Client: The surface in question is a patch on a nucleotidyltransferase domain-containing protein from an unclassified Cenarchaeum: one helix, the loop after it, the strand that follows, and a loop from earlier in the chain. An 87-residue minibinder covers it.
Target sequence: MSVMCDTPDRLDIIKPDLDKIVTKIVDNHDPIRIILFGSYARGTTGKHSDIDLLVVMDSGKKEGAGARIINTLAFVSDIPQDVVVTTPDDIERIGDDTGYVIYYALKDGIMLYER
Starting binder: MEKAEQLNEILDILSNGKMSEEVRYQFIKAIQRLLNNPEFDRYEDPEKGIVLEKEVKGDTKILTISYKDEKVIVEVTKEYVKLISQQ

This is the structural model for those sequences.
């Protein structure tokens, strides 16, 4: 028997944390998009699952953005986050390449914010 | 000063202002995981010279943070992140 059908409301449970996370990123970093991916997006979370976020930034803002964003989020939620930063140029260049995590995030992710 | 800014300043002290963005990201992720998961009380990356240790004292968590030859002891509560000592 699968227990995965017992998680239809997992996003509802973390929604308050997701709202705070989105607000913090938007207010401090002005992203183009924020996409939830990984186990929370798939509904397959385990005990130590991170909130996986793809953050699309303007091309000139990519350098060091992952560290700046994760620092902004350090004390926002009890659930750890993991942040992948990309740009529209990267998406155009490698967004269809299954060797990159951004392919799966764009294909199966849940959009939390779009500018 | 917010807790995230307090932590960032402590990491600058630990590294004499020379922590790369990659290492800073790694530290913040490890600290977040340690502070929020009672099952974890230690994190190591020997190749980068990183060691984190957590001790829980009531509502306060004490982090011992090592980076290469530097070590700090940090007090973390709901209200603040504070450098207690540097070794």
């Amino acid at each position: 028997m699968s227990v995965m059908c017992d998680t239809p409301d997992r996003l509802d449970i973390i929604k308050p944390d997701l709202d705070k996370i989105v607000t913090k990123i938007v207010d401090n970093h002005d992203p183009i998009r924020i996409i939830l991916f990984g186990s929370y997006a798939r509904g397959t979370t385990g005990k130590h699952s991170d909130i996986d976020l793809l953050v699309v930034m303007d091309s000139g803002k990519k350098e060091g953005a992952g560290a700046r964003i994760i620092n902004t989020l350090a004390f926002v939620s009890d659930i750890p986050q993991d942040v992948v930063v990309t740009t529209p140029d990267d998406i155009e260049r490698i967004g269809d390449d299954t060797g990159y995590v951004i392919y799966y995030a764009l294909k199966d992710g849940i959009m939390l914010y779009e500018r | 000063m917010e807790k995230a800014e307090q932590l960032n300043e402590i990491l600058d002290i630990l590294s004499n202002g020379k922590m790369s963005e990659e290492v800073r990201y790694q530290f913040i992720k490890a600290i977040q995981r340690l502070l929020n998961n009672p099952e974890f009380d230690r994190y190591e990356d020997p190749e980068k010279g990183i060691v984190l240790e957590k001790e829980v004292k009531g509502d306060t968590k004490i982090l011992t943070i090592s980076y290469k030859d530097e070590k700090v002891i940090v007090e973390v509560t709901k209200e603040y992140v504070k450098l207690i000592s540097q070794q």
What holds the two together?

Consultant: Mostly the binder's helix 2. Its Y25 lies against the target's G66 and I70 and hydrogen-bonds to D82 and the backbone of V83. K29 forms a salt bridge with D50, and Q32 hydrogen-bonds to Q81 and the backbone of L73 and A74. I28, R33 and N36 add contacts with I70, D50 and D78. From helix 1, K3 and L7 sit against the target's F75, and N8 meets N71. All of this is modelled: the structures are computed, and so is every change in binding discussed here, with nothing measured.

Client: Does L7M/K29E make the binder–target association less stable?

Consultant: Yes, association is predicted to become much less stable, so the parent stays. L7 touches the target's F75, while K29 pairs with D50 and reaches I70 and Q81. The mutant has no reliable modelled pose, so its new contacts can't be read. E29 would bring negative charge towards D50, a likely problem, but L7M may contribute.

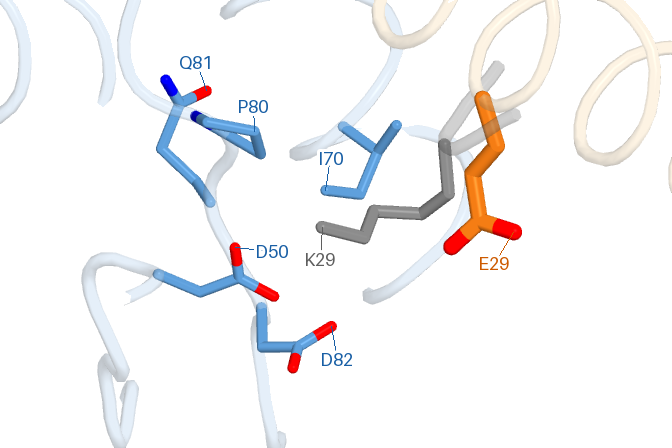
K29E, with the old side chain gray, the new one orange and the target's residues, including D50 and Q81, blue. The close-ups each come from a single predicted structure, whose polar contacts are dashed; a bond that most other predictions lack is treated as absent in the text.

Client: True or false: the R33K/S66T mutant would outperform the parent in binding the target.

Consultant: True, it is predicted to outperform it, and it becomes the new parent. R33, on helix 2, has a salt bridge with the target's D50; K33 keeps the positive charge but holds no steady contact. Position 66, on strand 3, touches nothing before or after. E39 also loses its salt bridge with K47. The contacts don't explain the gain.

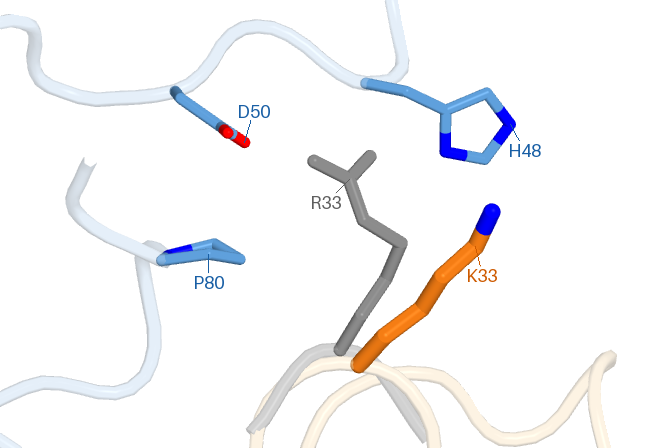
R33K, beside the target's H48, D50 and P80.

Client: In the computational model, does K3E/K82E tighten or loosen the complex?

Consultant: It loosens the complex considerably, and the parent is kept. K3, on helix 1, lies along the target's F75; K82, on strand 5, has no steady contact. The model can't place the mutant dependably. Lysine's long hydrocarbon chain can rest on an aromatic ring, and a shorter, negative glutamate probably does so less well. K82E also reverses a charge, so the blame can't be divided.

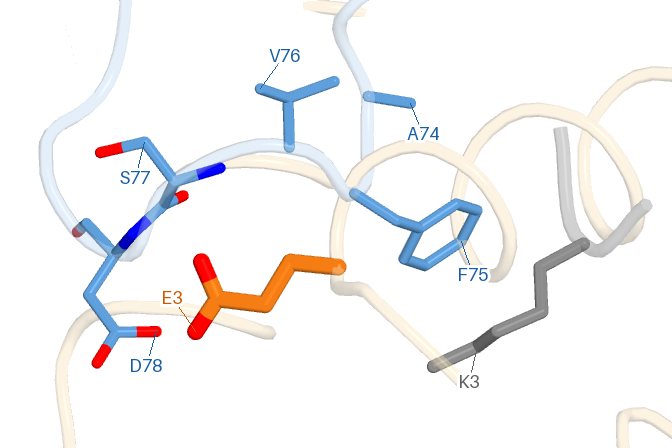
K3E, laid onto the earlier design's pose, near the target's F75 and D78.

Client: Describe the change in predicted affinity resulting from N8L/Q32T.

Consultant: Predicted affinity falls sharply; the parent stands. N8 sits against the target's N71. Q32, in the middle of helix 2, hydrogen-bonds to Q81 and to the backbone of L73 and A74. No trustworthy pose emerges for the mutant. Threonine is shorter than glutamine and perhaps can't span those partners, though N8L also swaps a polar side chain for a greasy one.

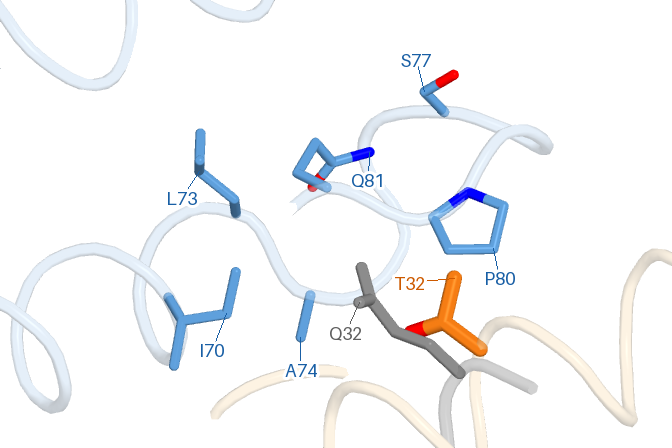
Q32T, near the target's L73, A74 and Q81.

Client: Does N8S/N36K make the association less stable?

Consultant: No, association is predicted to become more stable, and this mutant is the new parent. S8 only grazes the target's N71. N36, late in helix 2, touches D78 alone, whereas K36 hydrogen-bonds to the backbone of L73, A74 and S77 and rests on S77, D78 and P80. Lysine's extra length probably helps it reach them. Nearby, R24 gains A67, while Q32 trades its L73 and A74 backbone bonds for one to Q81. The pair is untested separately.

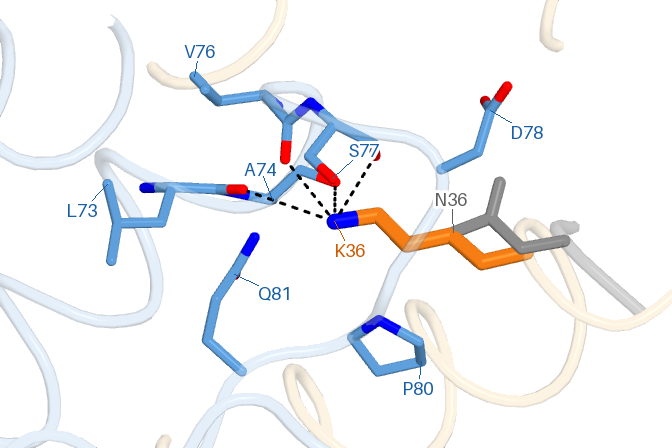
N36K, among the target's L73, A74, S77, D78 and P80.

Client: True or false: K3V/E21W would outperform the parent.

Consultant: False, it is predicted to underperform badly, and the parent remains. V3 still meets the target's F75. E21, at the start of helix 2, touches G64; W21 touches G64, A67 and R68. So the larger side chain adds contact without a predicted benefit. Q32 loses its hydrogen bond to the backbone of Q81, and F40 leaves H48, which may account for part of the drop.

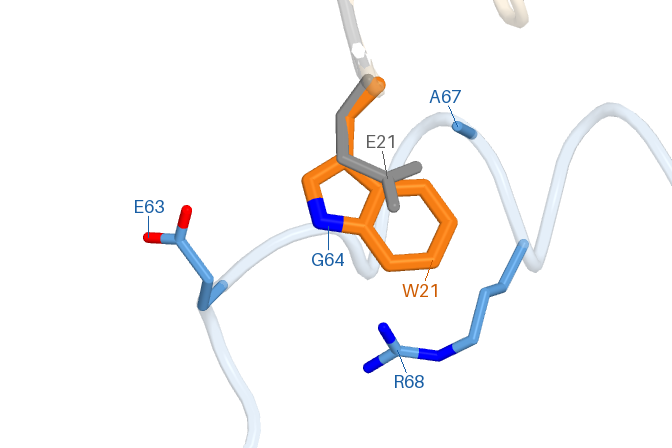
E21W, beside the target's G64, A67 and R68.

Client: Does A4F/Q32M tighten or loosen the modelled complex?

Consultant: It loosens it greatly, so the parent carries on. A4's own backbone hydrogen-bonds to the target's N71; F4 loses that bond and lies against N71 and T72 instead. M32 keeps contact with A74 and adds F75, but gives up the hydrogen bonds to Q81's side chain and backbone. Methionine lacks glutamine's amide, a plausible cost, though either substitution could be responsible.

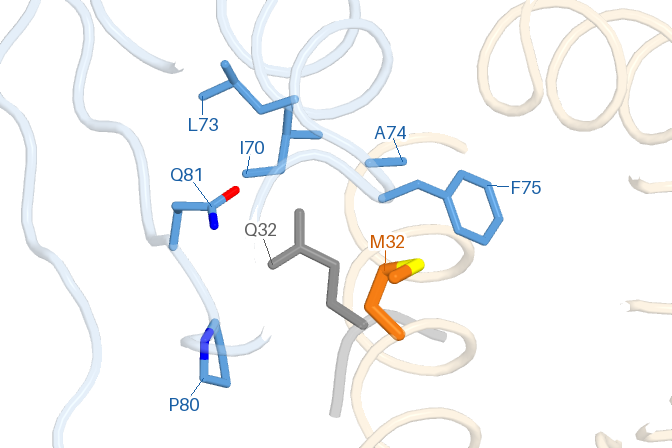
Q32M, near the target's A74, F75 and Q81.

Client: Describe the change in predicted affinity resulting from L11I/V76I.

Consultant: Predicted affinity rises, and the mutant becomes the parent. Position 11, on helix 1, has no steady target contact either way, and position 76, on strand 4, just brushes the target's F75 before and after. Elsewhere, Q32 gains a hydrogen bond to the backbone of I70 and leaves P80. Both substitutions keep the side chains hydrophobic, but the contacts give no clear reason for the improvement.

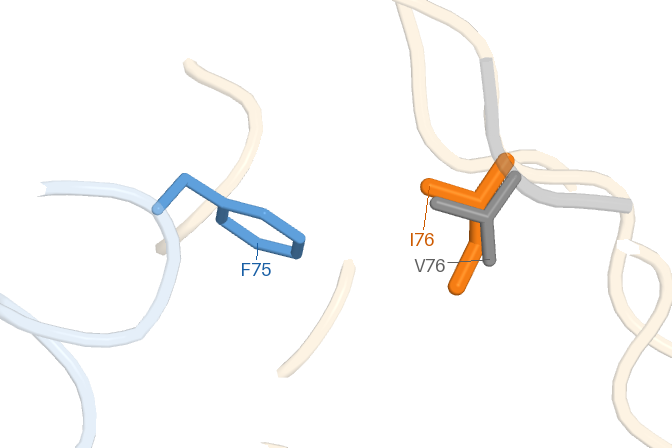
V76I, next to the target's F75.

Client: Does K3R/L34I make the association less stable?

Consultant: Yes, association is predicted to become less stable, though not drastically; the parent holds. R3 still covers the target's F75, and position 34, on helix 2, touches nothing steadily in either version. The losses are elsewhere: Q32 drops its hydrogen bonds to Q81, side chain and backbone, and K36 drops one to the backbone of V76. Those lost bonds may matter, but what links them to the substitutions is unclear.

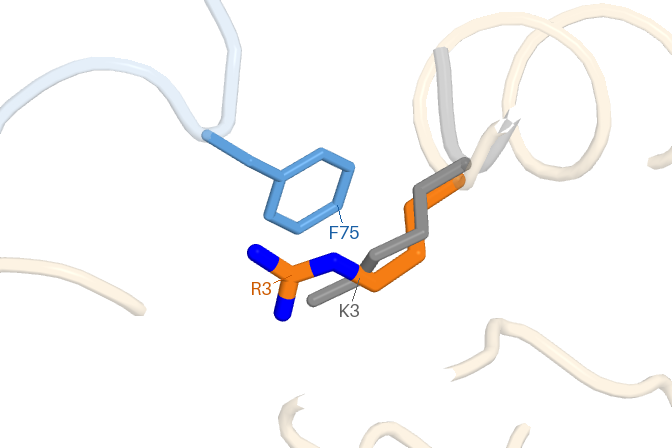
K3R, against the target's F75.

Client: True or false: K3R/E21D would outperform the parent.

Consultant: False, it is predicted to fall far short, and the parent is unchanged. R3 keeps F75, and D21 stays at the target's G64, even gaining a hydrogen bond to its backbone. Yet Q32 loses its bonds to the backbone of I70 and Q81, and K36 loses L73. The local gain apparently doesn't offset this.

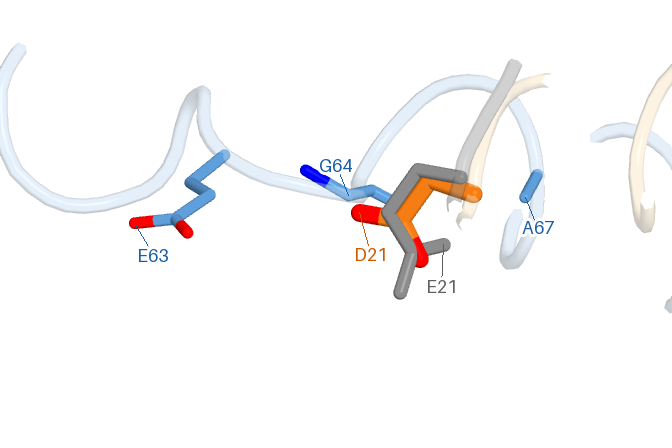
E21D, in the K3R/E21D mutant, near the target's E63, G64 and A67.

Client: And I13K/E21D: does it tighten or loosen the complex?

Consultant: Neither; the modelled strength is about the same, and the parent stays. Position 13, on helix 1, has no steady contact as isoleucine or lysine. D21 still touches the target's G64 but now sits close to E63, where two negative charges should repel mildly. So E21D isn't necessarily harmful, unless I13K is masking a cost.

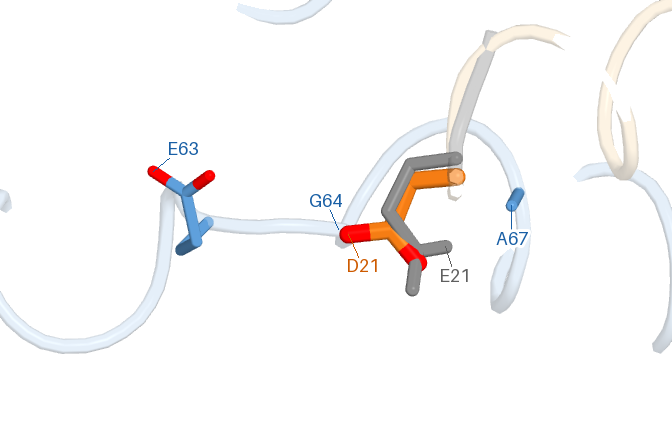
E21D, in the I13K/E21D mutant, near the target's E63, G64 and A67.

Client: Describe the change in predicted affinity resulting from A4L/Y25S.

Consultant: Predicted affinity falls steeply, leaving the parent in place. The binder's pose shifts. Y25 gives up the target's G66, D82 and V83; S25 keeps only A67 and I70. L4 loses N71 and T72 and turns to F75, which S8 and I11 also reach while K3 leaves it. Serine is too small to replace tyrosine's aromatic ring, a likely part of the loss, but A4L is involved too.

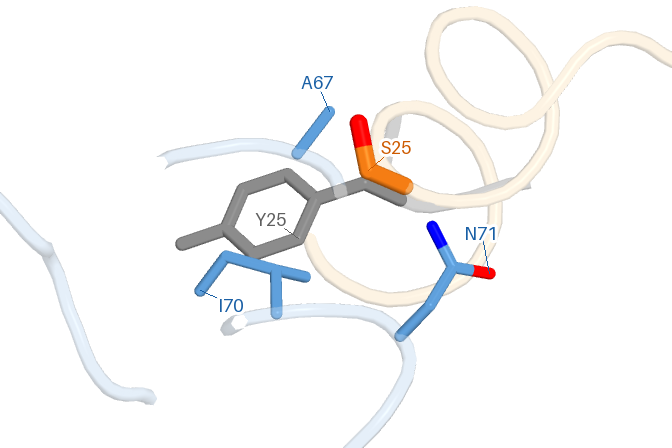
Y25S, with the old binder laid onto the new pose, near the target's A67, I70 and N71.

Client: Does S8H/Q32L make the association less stable?

Consultant: Yes, association is predicted to be far less stable; the parent stays. S8 barely meets the target's N71, while Q32 bonds to Q81 and to the backbone of I70 and Q81. The mutant's pose is too uncertain to interpret. Leucine is close to glutamine in size but can't hydrogen-bond through its side chain, which probably hurts. The bulkier H8 may also contribute.

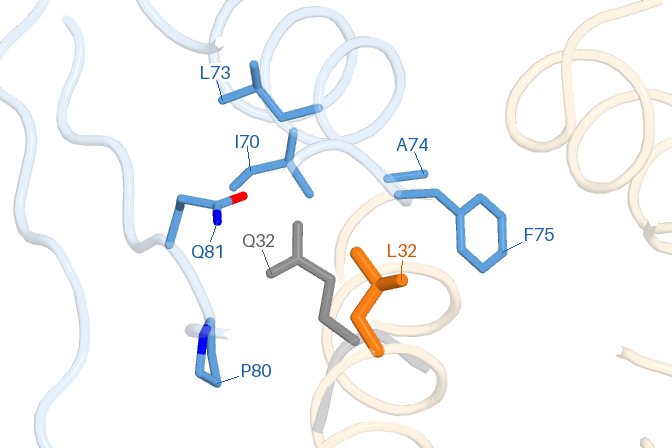
Q32L, near the target's I70, A74 and Q81.

Client: True or false: E21G/K36E would outperform the parent.

Consultant: False, it is predicted to do much worse, and the parent is retained. G21 loses the target's G64 and only skims A67. K36 hydrogen-bonds to the backbone of L73, A74, V76 and S77; E36 makes none of those bonds and touches only D78. Placing negative charge beside D78 is probably unfavorable, though E21G clouds the attribution.

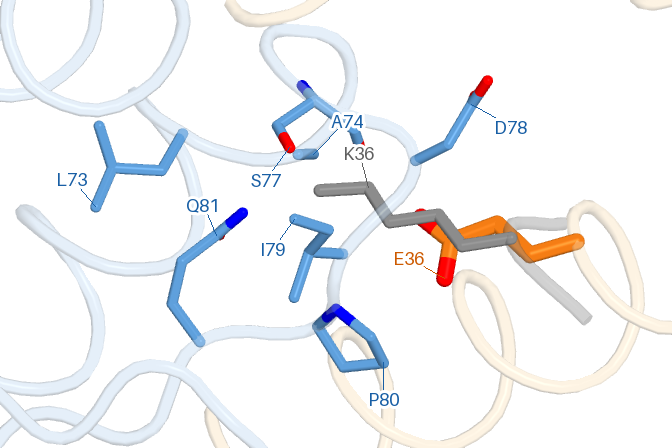
K36E, near the target's L73, A74, S77 and D78.

Client: Does K36R/E39R tighten or loosen the complex?

Consultant: It loosens the modelled complex, by a moderate amount, so the parent stays. R36 still rests on the target's D78 and P80 but loses all four backbone hydrogen bonds. R39, in the loop after helix 2, loses E39's bond to H48. Q32 also drops its bonds to the backbone of I70 and Q81. Positive charge at 36 apparently isn't enough by itself, though E39R may share the blame.

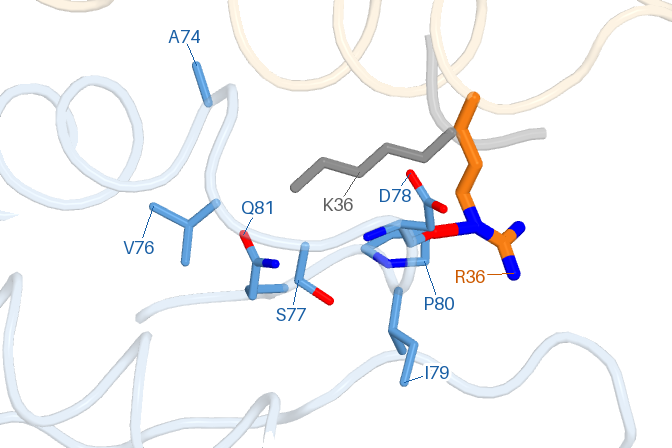
K36R, in the K36R/E39R mutant, near the target's S77, D78 and P80.

Client: Describe the change in predicted affinity resulting from Y25F/K29R.

Consultant: Predicted affinity drops by a large margin, and the parent remains. F25 still covers the target's G66, A67 and I70 but, without tyrosine's hydroxyl, loses the bonds to D82 and V83. R29 pairs with both D50 and D82, yet gives up I70 and Q81. K33 also gains a salt bridge with D50. Added charge pairs don't seem to compensate.

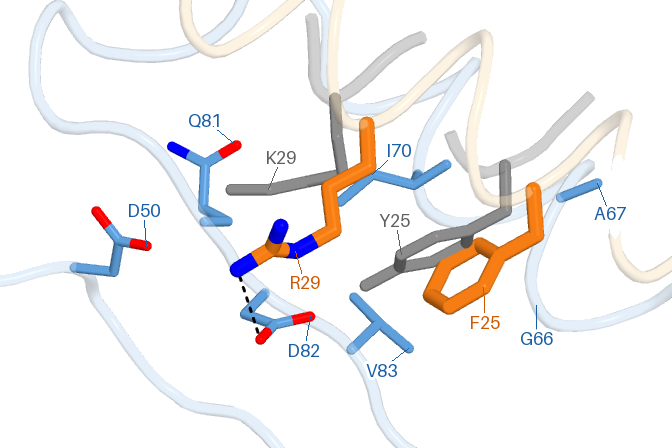
Y25F and K29R, near the target's D50, I70, Q81, D82 and V83.

Client: Does A4Y/K36R make the association less stable?

Consultant: Yes, association is predicted to become much less stable, and the parent is kept. A4 sits close to the target, its backbone bonded to N71 and its side chain by T72; K36 holds its four backbone bonds. The mutant has no dependable pose. A bulky tyrosine may not fit where alanine does, but K36R accompanies it.

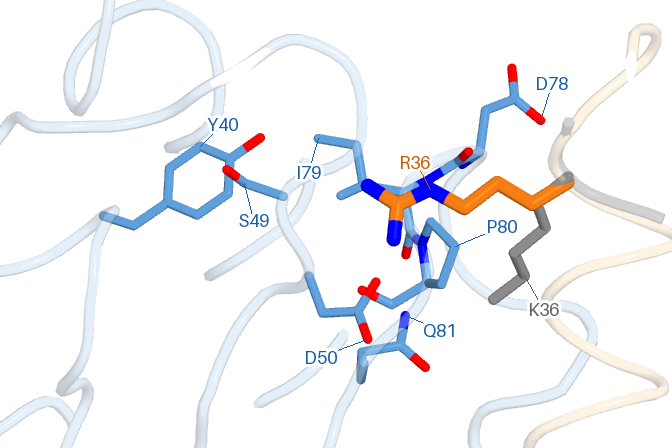
K36R, in the A4Y/K36R mutant laid onto the earlier design's pose, near the target's D78, P80 and Q81.

Client: So which design comes out best overall?

Consultant: The current parent, carrying R33K, S66T, N8S, N36K, L11I and V76I. It is predicted to bind far better than the starting design.
Best design: MEKAEQLSEIIDILSNGKMSEEVRYQFIKAIQKLLKNPEFDRYEDPEKGIVLEKEVKGDTKILTITYKDEKVIVEITKEYVKLISQQ

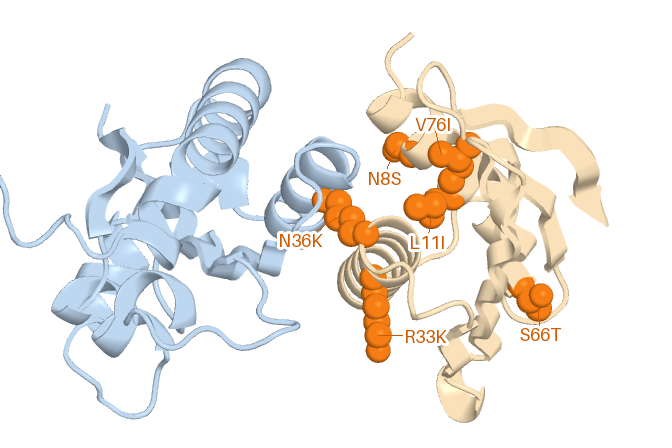
The whole complex, with the target pale blue, the binder pale orange and the side chains that differ from the start as orange spheres.

Client: What does this target want from a binder?

Consultant: The predictions favor a helix 2 that combines hydrophobic contact with hydrogen bonding. Position 25 wants tyrosine, whose ring covers G66, A67 and I70 while it also bonds to D82 and V83; serine and phenylalanine both come with large losses. Position 29 favors lysine, facing D50 and Q81, over glutamate or arginine. Position 32 wants glutamine: threonine, methionine and leucine all accompany steep drops. Position 36 favors lysine, which reaches the backbone from L73 to S77; arginine and glutamate do worse.

On helix 1, position 3 suits lysine against F75, and position 4 suits small alanine near N71 and T72, since phenylalanine, leucine and tyrosine all appear in much weaker mutants. Position 8 tolerates serine, while leucine and histidine fare badly in their pairs. At 21, aspartate can break even, but tryptophan and glycine appear only in poor mutants.

What to avoid is negative charge near D50 or D78, bulk at position 4, and trading hydrogen bonds for mere contact. Every mutant here changes two positions, so these remain leanings about single residues, and the gains from R33K/S66T and L11I/V76I have no clear explanation in the contacts.